Shaping a minibinder for an anti-anti-sigma factor

The target is an anti-anti-sigma regulatory factor, a bacterial protein that antagonizes an anti-sigma factor. Its binding site is mostly helical, with a hydrophobic patch bordered by polar and positively charged side chains. All structures and binding effects described here are computed, and would need testing at the bench.

The target sequence is: MSSDSPFYQTAQTDGVSIVTVLDPELLKGEKETFYGLAESLAADVTSQGVVLNLANVRVFQSTMLGVMINFQKRLKEHEKGLRLCSVDSQVLRVFQLTKMDQIFDIQPNESAAIQSIQGKLGSGWLSKLRGMFGNSHGH

The starting binder, 63 residues long, is: QRERERGESEEERERRIIRYVIKLLSELIAFLEGWAAEDGDEETKRIIRFLRARRRALMRRLQ

This is the structural model for those sequences.
Amino acid sequence: MSSDSPFYQTAQTDGVSIVTVLDPELLKGEKETFYGLAESLAADVTSQGVVLNLANVRVFQSTMLGVMINFQKRLKEHEKGLRLCSVDSQVLRVFQLTKMDQIFDIQPNESAAIQSIQGKLGSGWLSKLRGMFGNSHGH
Amino acid sequence: QRERERGESEEERERRIIRYVIKLLSELIAFLEGWAAEDGDEETKRIIRFLRARRRALMRRLQ
């Protein structure tokens, strides 16, 4: 059952979950809803990672950035990546000045973001193979 | 912005953007500090330290 919200839409393409923000309130005050989404996507064994499509977000507030940081942290706990895409040019400048581009992986569009996750999973897959053979390293 | 049409330099525009970003970082740091205090999360504390260092660097650009 697809549980679409007035705040976001979800889809999946080739093992990559795509969350399209429809209403920025998802990122500001819907903490419990967003955590539920993050947990569901983080636990989804068919998903290699998440693309957050920000095409509809033209203004960022500090709480939205904080919620996104938590979203990425939750995914990272499940060894999954997060990619942002389609960021408005004015917002991108703010991301660069704040160095959010060192915290988040920002891609120009959805296709690039999907490919980026798929390439990162390939690298993570090799690391996982080493763990399956009983080898582990510090860090 | 219409002030740029009347001779505002690129430097003046850049300074206004930097002030806006410093305010945004201050608010973000406060928000994250609330979460870190509640959860005791070390990763969030590291991000806060990173953001504070970035804010300080931007403040130096305004001097």

Binder helix 2 lays Val21, Leu24, Leu25, Leu28 and Leu32 across target Leu65, Ile69, Leu97 and Thr98, while helix 3 runs alongside. Below, target residues are always labeled as such, and all others are the binder's. Each mutant is made from the current lead, the best design so far.

If Leu28Phe + Glu43Trp is made, the binder is predicted to bind worse. Leu28 rests on target Leu65, whereas the larger ring also reaches target Phe60, Ser62 and Met100. The binder shifts, and Leu24 leaves target Gln61 and Ser62, which suggests crowding. Trp43 gives up a salt bridge with target Lys76 to lie against target Lys73.

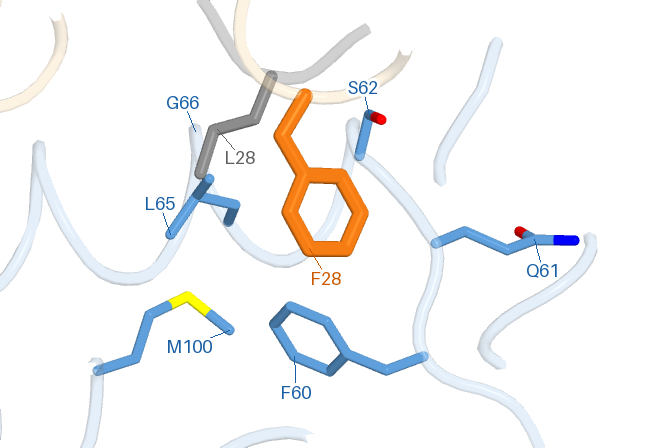
Leu28Phe, with the old side chain in gray, the new in orange, and target residues including Phe60, Ser62, Leu65 and Met100 in blue. These views use one predicted model apiece and draw its polar contacts as dashes; the text goes by what most predictions agree on, which may be fewer bonds.

Prediction places Glu14Pro + Leu58Phe far below the current lead. Phe58 makes firmer contact with target Leu97, but Pro14 loses a glancing contact with target Arg93. Proline lacks the backbone hydrogen that a helix needs, so it may also distort helix 2.

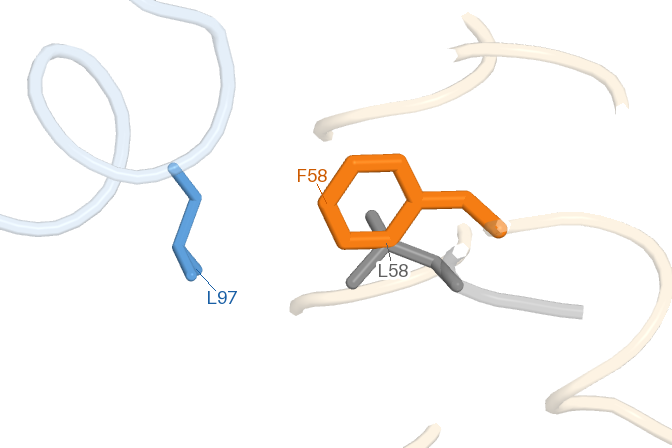
Leu58Phe beside target Leu97.

For Phe50Met + Arg54Gln, the computed verdict is beneficial, and this mutant becomes the current lead. Arg54 holds a positive charge close to target Lys99. Glutamine keeps its hydrogen bond to the backbone of target Leu97 while plausibly relieving the repulsion. Met50 touches less of the target than phenylalanine does, but stays on target Ile103. Either mutation could contribute.

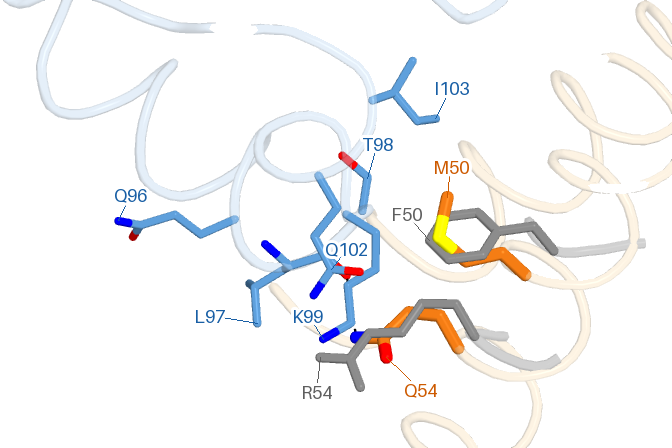
Arg54Gln and Phe50Met near target Leu97, Lys99, Gln102 and Ile103.

When Glu27Gln + Leu28Ala + Glu43Asp is introduced, predicted binding weakens. Gln27 loses glutamate's hydrogen bond to target Ser62, and Ala28 is too short to reach target Ile69, which leucine contacts in the current lead. Asp43, like the glutamate it replaces, only grazes target Lys76.

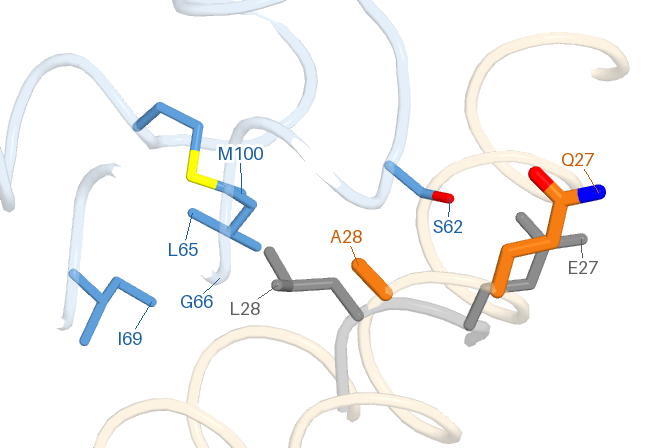
Leu28Ala and Glu27Gln with target Ser62, Leu65 and Ile69.

With Leu28Tyr + Phe31Met, the binder is expected to bind worse. Tyr28 leaves target Ile69 and spreads toward target Phe60, Ser62, Thr98 and Met100, while Met31 keeps the contact with target Gly66. Touching more residues need not mean fitting them better.

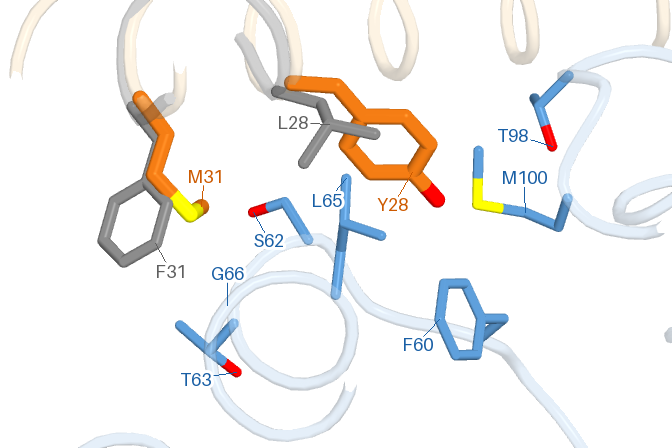
Leu28Tyr and Phe31Met among target Phe60, Leu65, Gly66 and Met100.

Trp35Tyr + Arg46Glu is predicted to stand about level with the current lead, and is not carried forward. The smaller ring at position 35 leaves target Gly66 but stays on target Asn70. Position 46 has no lasting target contact with either charge, which may explain why the reversal is tolerated.

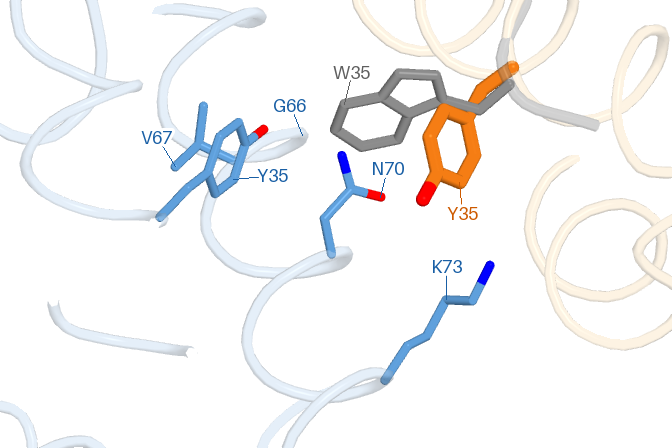
Trp35Tyr near target Gly66 and Asn70.

The computed effect of Glu27Gln + Asp39Gly + Gln54Lys is strongly detrimental. Each mutation removes a polar link: the hydrogen bond to target Ser62, a salt bridge with target Lys73, and the hydrogen bond to the backbone of target Leu97, respectively. Lys54 also returns a positive charge to the neighborhood of target Lys99.

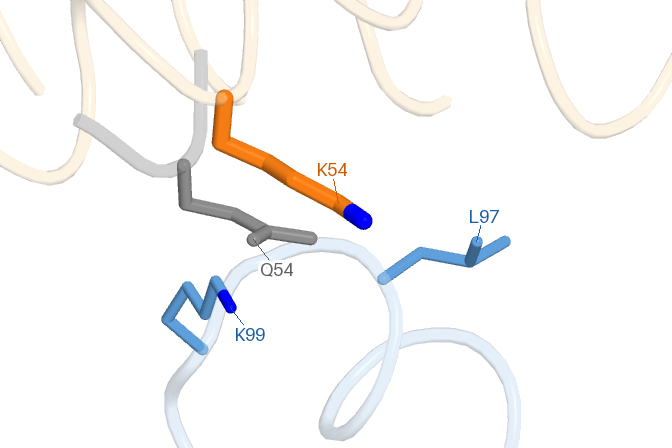
Gln54Lys beside target Leu97 and Lys99.

Introducing Phe31Gly + Leu58Thr weakens modeled binding. Phe31 covers target Gly66, where the absence of a side chain leaves room for a bulky partner. Gly31 cannot fill that space and may also loosen the helix. Position 58 only brushes target Leu97 in either form.

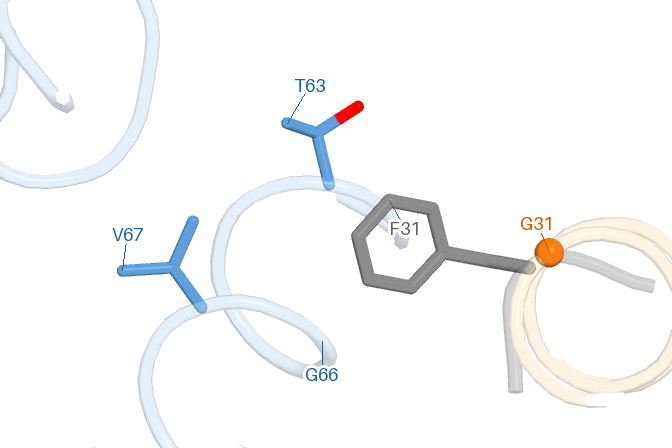
Phe31Gly opposite target Thr63, Gly66 and Val67.

If Leu28Phe + Asp39Phe + Leu51Ile is made, binding is predicted to worsen. Phe28 trades target Ile69 for target Phe60, Ser62 and Thr98, while Tyr20 loses target Val94 and Val21 loses target Thr98. Phe39 forfeits the salt bridge with target Lys73. Closer contact between Ile51 and target Met100 apparently fails to compensate.

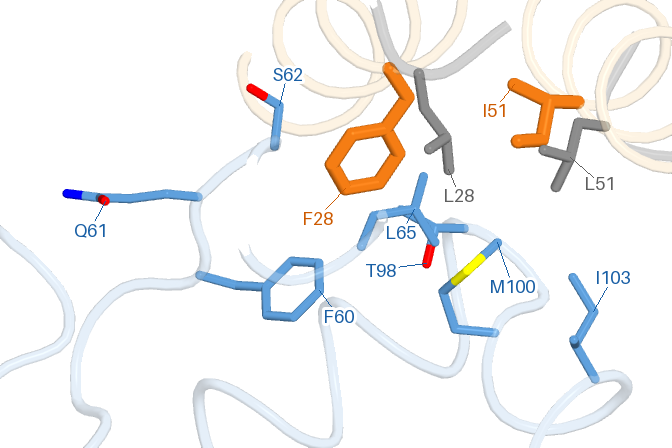
Leu28Phe and Leu51Ile with target Phe60, Leu65, Thr98 and Met100.

Prediction puts Val21Leu + Asp41Tyr below the current lead. Leu21 keeps target Leu97 and Thr98 and adds target Val94, but Tyr41, in a loop, loses aspartate's contact with target Lys73. A salt bridge between Glu14 and target Arg93 also disappears, so losses at the charged rim may outweigh the added packing.

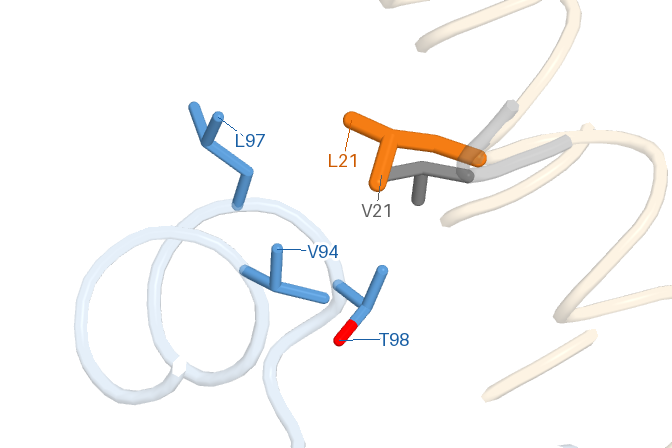
Val21Leu against target Val94, Leu97 and Thr98.

For Leu24Phe + Glu43Arg, the computed verdict is detrimental. Leu24 sits against target Gln61, Ser62 and Leu65. The ring extends to target Phe60, Val94 and Thr98 as well, while Val21 loses its own contact with that threonine. Arg43 brings a like charge near target Lys76, probably repelling it.

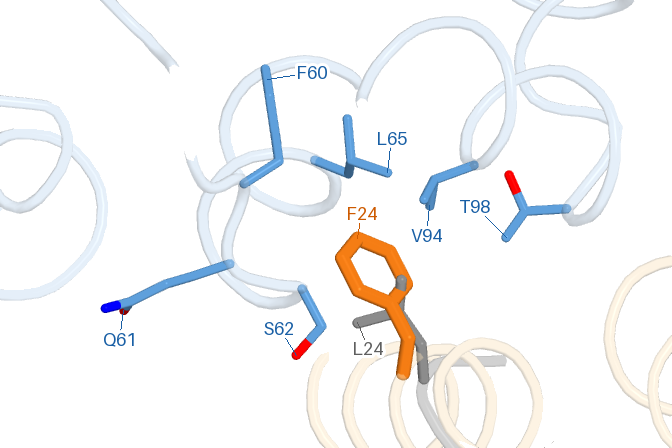
Leu24Phe among target Phe60, Leu65, Val94 and Thr98.

When Leu24Asn + Glu27Tyr + Leu28Arg is introduced, predicted binding is greatly weakened. The binder cannot be placed reliably, so its new contacts are unknown. Both leucines had rested on target Leu65, and burying an amide and a charge there is likely to be costly.

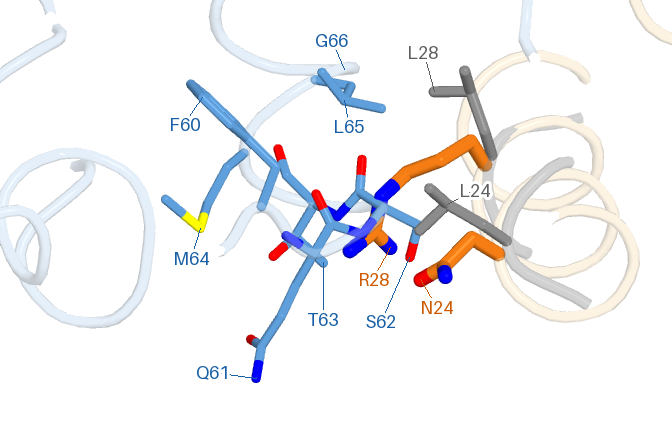
Leu28Arg and Leu24Asn, laid onto the earlier design's pose, near target Gln61, Ser62 and Leu65.

With Glu14Tyr + Glu27Ser + Gln54Trp, the binder is expected to bind far worse. Replacing the glutamates removes the salt bridge with target Arg93 and the hydrogen bond to target Ser62. Tyr20 also loses target Val94 and its hydrogen bond to the backbone of target Phe60. Trp54 retains glutamine's contacts, although its bulk cannot be ruled out as a cause.

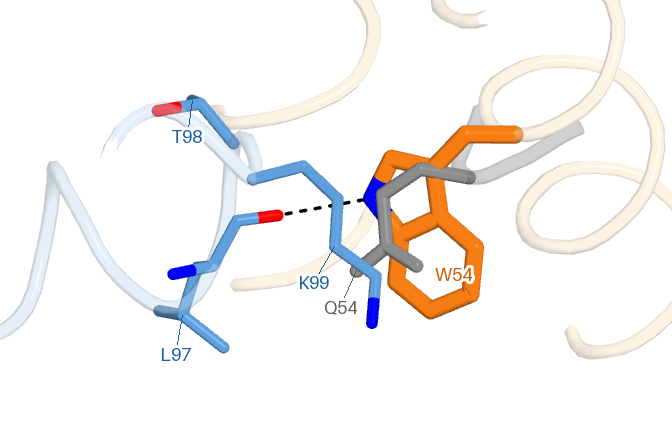
Gln54Trp beside target Leu97, Thr98 and Lys99.

Glu5Met + Ile17Leu + Trp35Gln is predicted to rank above the current lead, and takes its place. Leu17 settles on target Leu97, which isoleucine only grazes. Gln35 replaces tryptophan's packing against target Gly66 and Asn70 with a hydrogen bond to that asparagine, a natural pairing of amides. Position 5 makes no lasting target contact before or after, but the three effects cannot be separated.

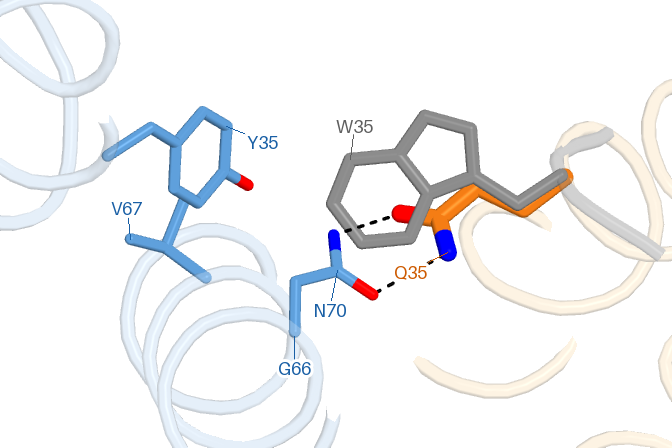
Trp35Gln with target Gly66, Val67 and Asn70.

The computed effect of Glu43Trp + Leu51Phe + Leu58Ala is detrimental. Trp43 and Phe51 both gain packing against target Ile69 and Ile103, while Ala58 loses a faint contact with target Leu97. The current lead's salt bridges from Glu43 to target Lys76 and from Asp41 to target Lys73 vanish, suggesting that aromatic bulk is a poor substitute for charge pairing here.

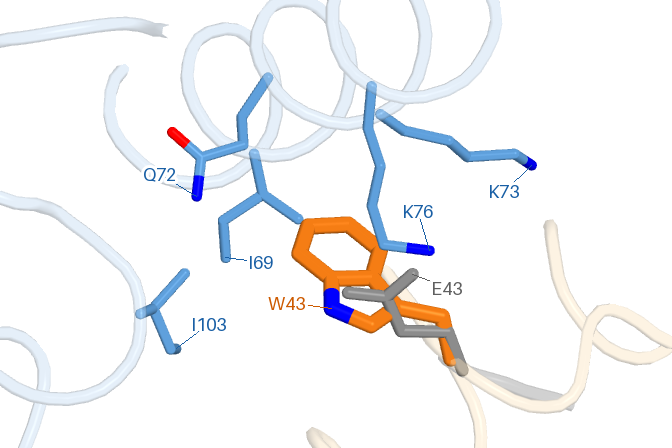
Glu43Trp among target Ile69, Lys73, Lys76 and Ile103.

Introducing Arg2Phe + Phe31Ile leaves predicted binding essentially unchanged, and the current lead stays. Position 31 moves its contact from target Gly66 to target Ser62, and Phe2 newly brushes target Gln90 and Val94. Gln35, Asp41 and Glu43 lose their polar links, so the contacts do not readily explain the tie.

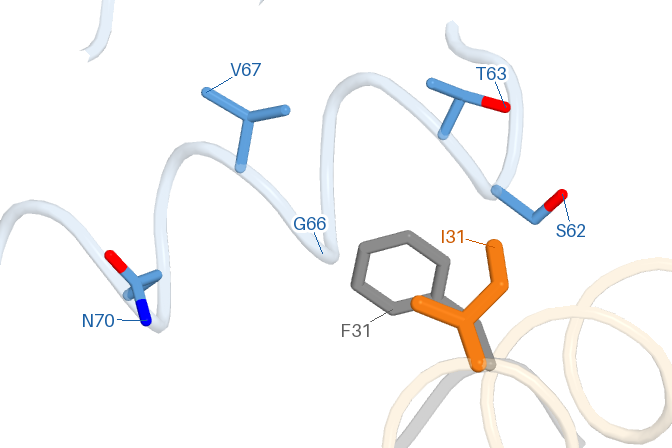
Phe31Ile near target Ser62, Gly66 and Asn70.

If Leu17Arg + Leu24Phe + Glu43Phe is made, the binder is predicted to bind worse. Arg17 still lies on target Leu97 but approaches the like charge of target Arg93, and Phe43 abandons the salt bridge with target Lys76. Phe24 again takes over target Thr98 from Val21, and Tyr20 loses its hydrogen bond to target Phe60.

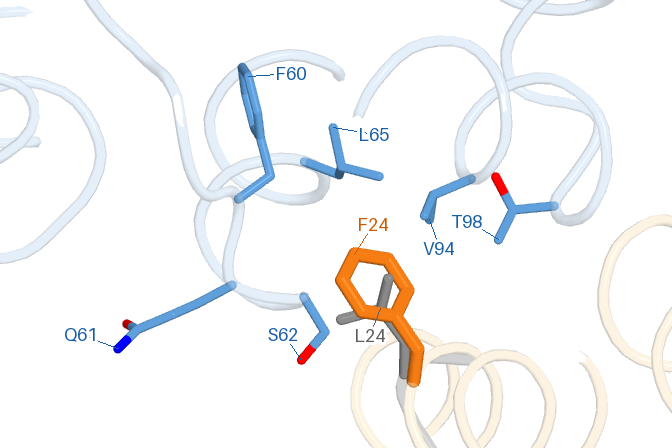
Leu24Phe with target Gln61, Ser62, Leu65 and Thr98.

Prediction places Ser9Thr + Leu24Phe below the current lead. Position 9 lies in a loop and makes no lasting target contact either way, which points to Phe24 as the likelier cause. As in the other Phe24 mutants, the ring reaches target Thr98 and Val21 loses it, consistent with a side chain too large for its space.

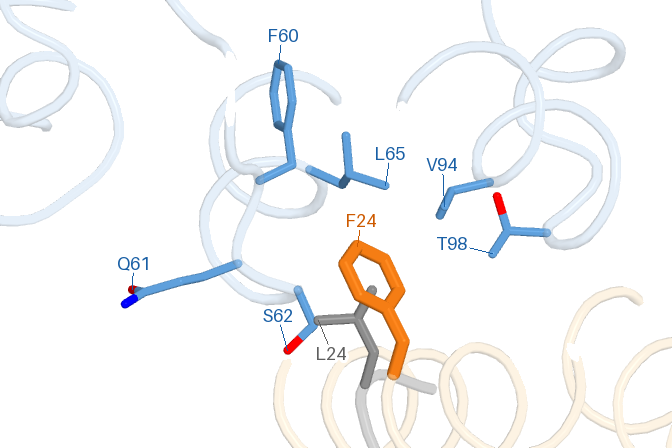
Leu24Phe beside target Phe60, Leu65 and Thr98.

The best design overall carries Glu5Met + Ile17Leu + Trp35Gln + Phe50Met + Arg54Gln. It is predicted to bind better than the starting binder, with a confidently modeled interface.

Its sequence is: QRERMRGESEEERERRLIRYVIKLLSELIAFLEGQAAEDGDEETKRIIRMLRAQRRALMRRLQ

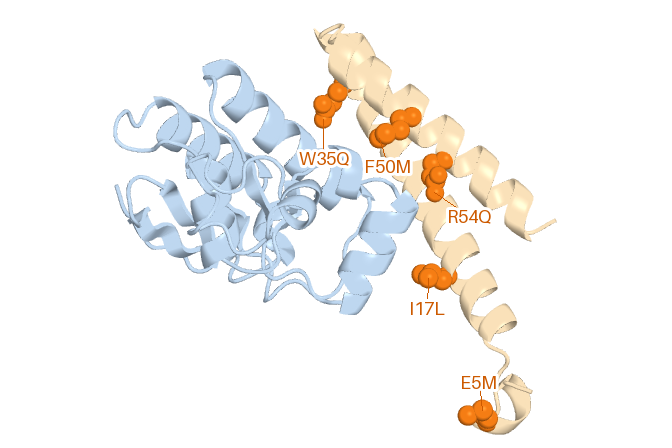
The final complex, with the target in pale blue, the binder in pale orange, and side chains that differ from the start as orange spheres.

The predictions favor an aliphatic stripe on helix 2: Leu17, Val21 and Leu25 over target Leu97 and Thr98, and Leu24, Leu28 and Leu32 over target Leu65 and Ile69. Leucine appears best at positions 24 and 28, since every mutant replacing either fares worse, though always alongside other mutations. Position 31 seems to need some hydrophobic bulk, and Ile47 and Met50 cover target Ile103.

Around this core, the predictions favor hydrogen bonds from Tyr20 and Gln54 to the target backbone, from Glu27 to target Ser62, and from Gln35 to target Asn70. Acidic side chains at positions 41 and 43 suit target Lys73 and Lys76, although their salt bridges and the Gln35 bond are not indispensable. The changes to avoid appear to be aromatic rings at positions 24 and 28, polar groups in the core, proline or glycine in helix 2, and positive charges facing target Lys76, Arg93 or Lys99.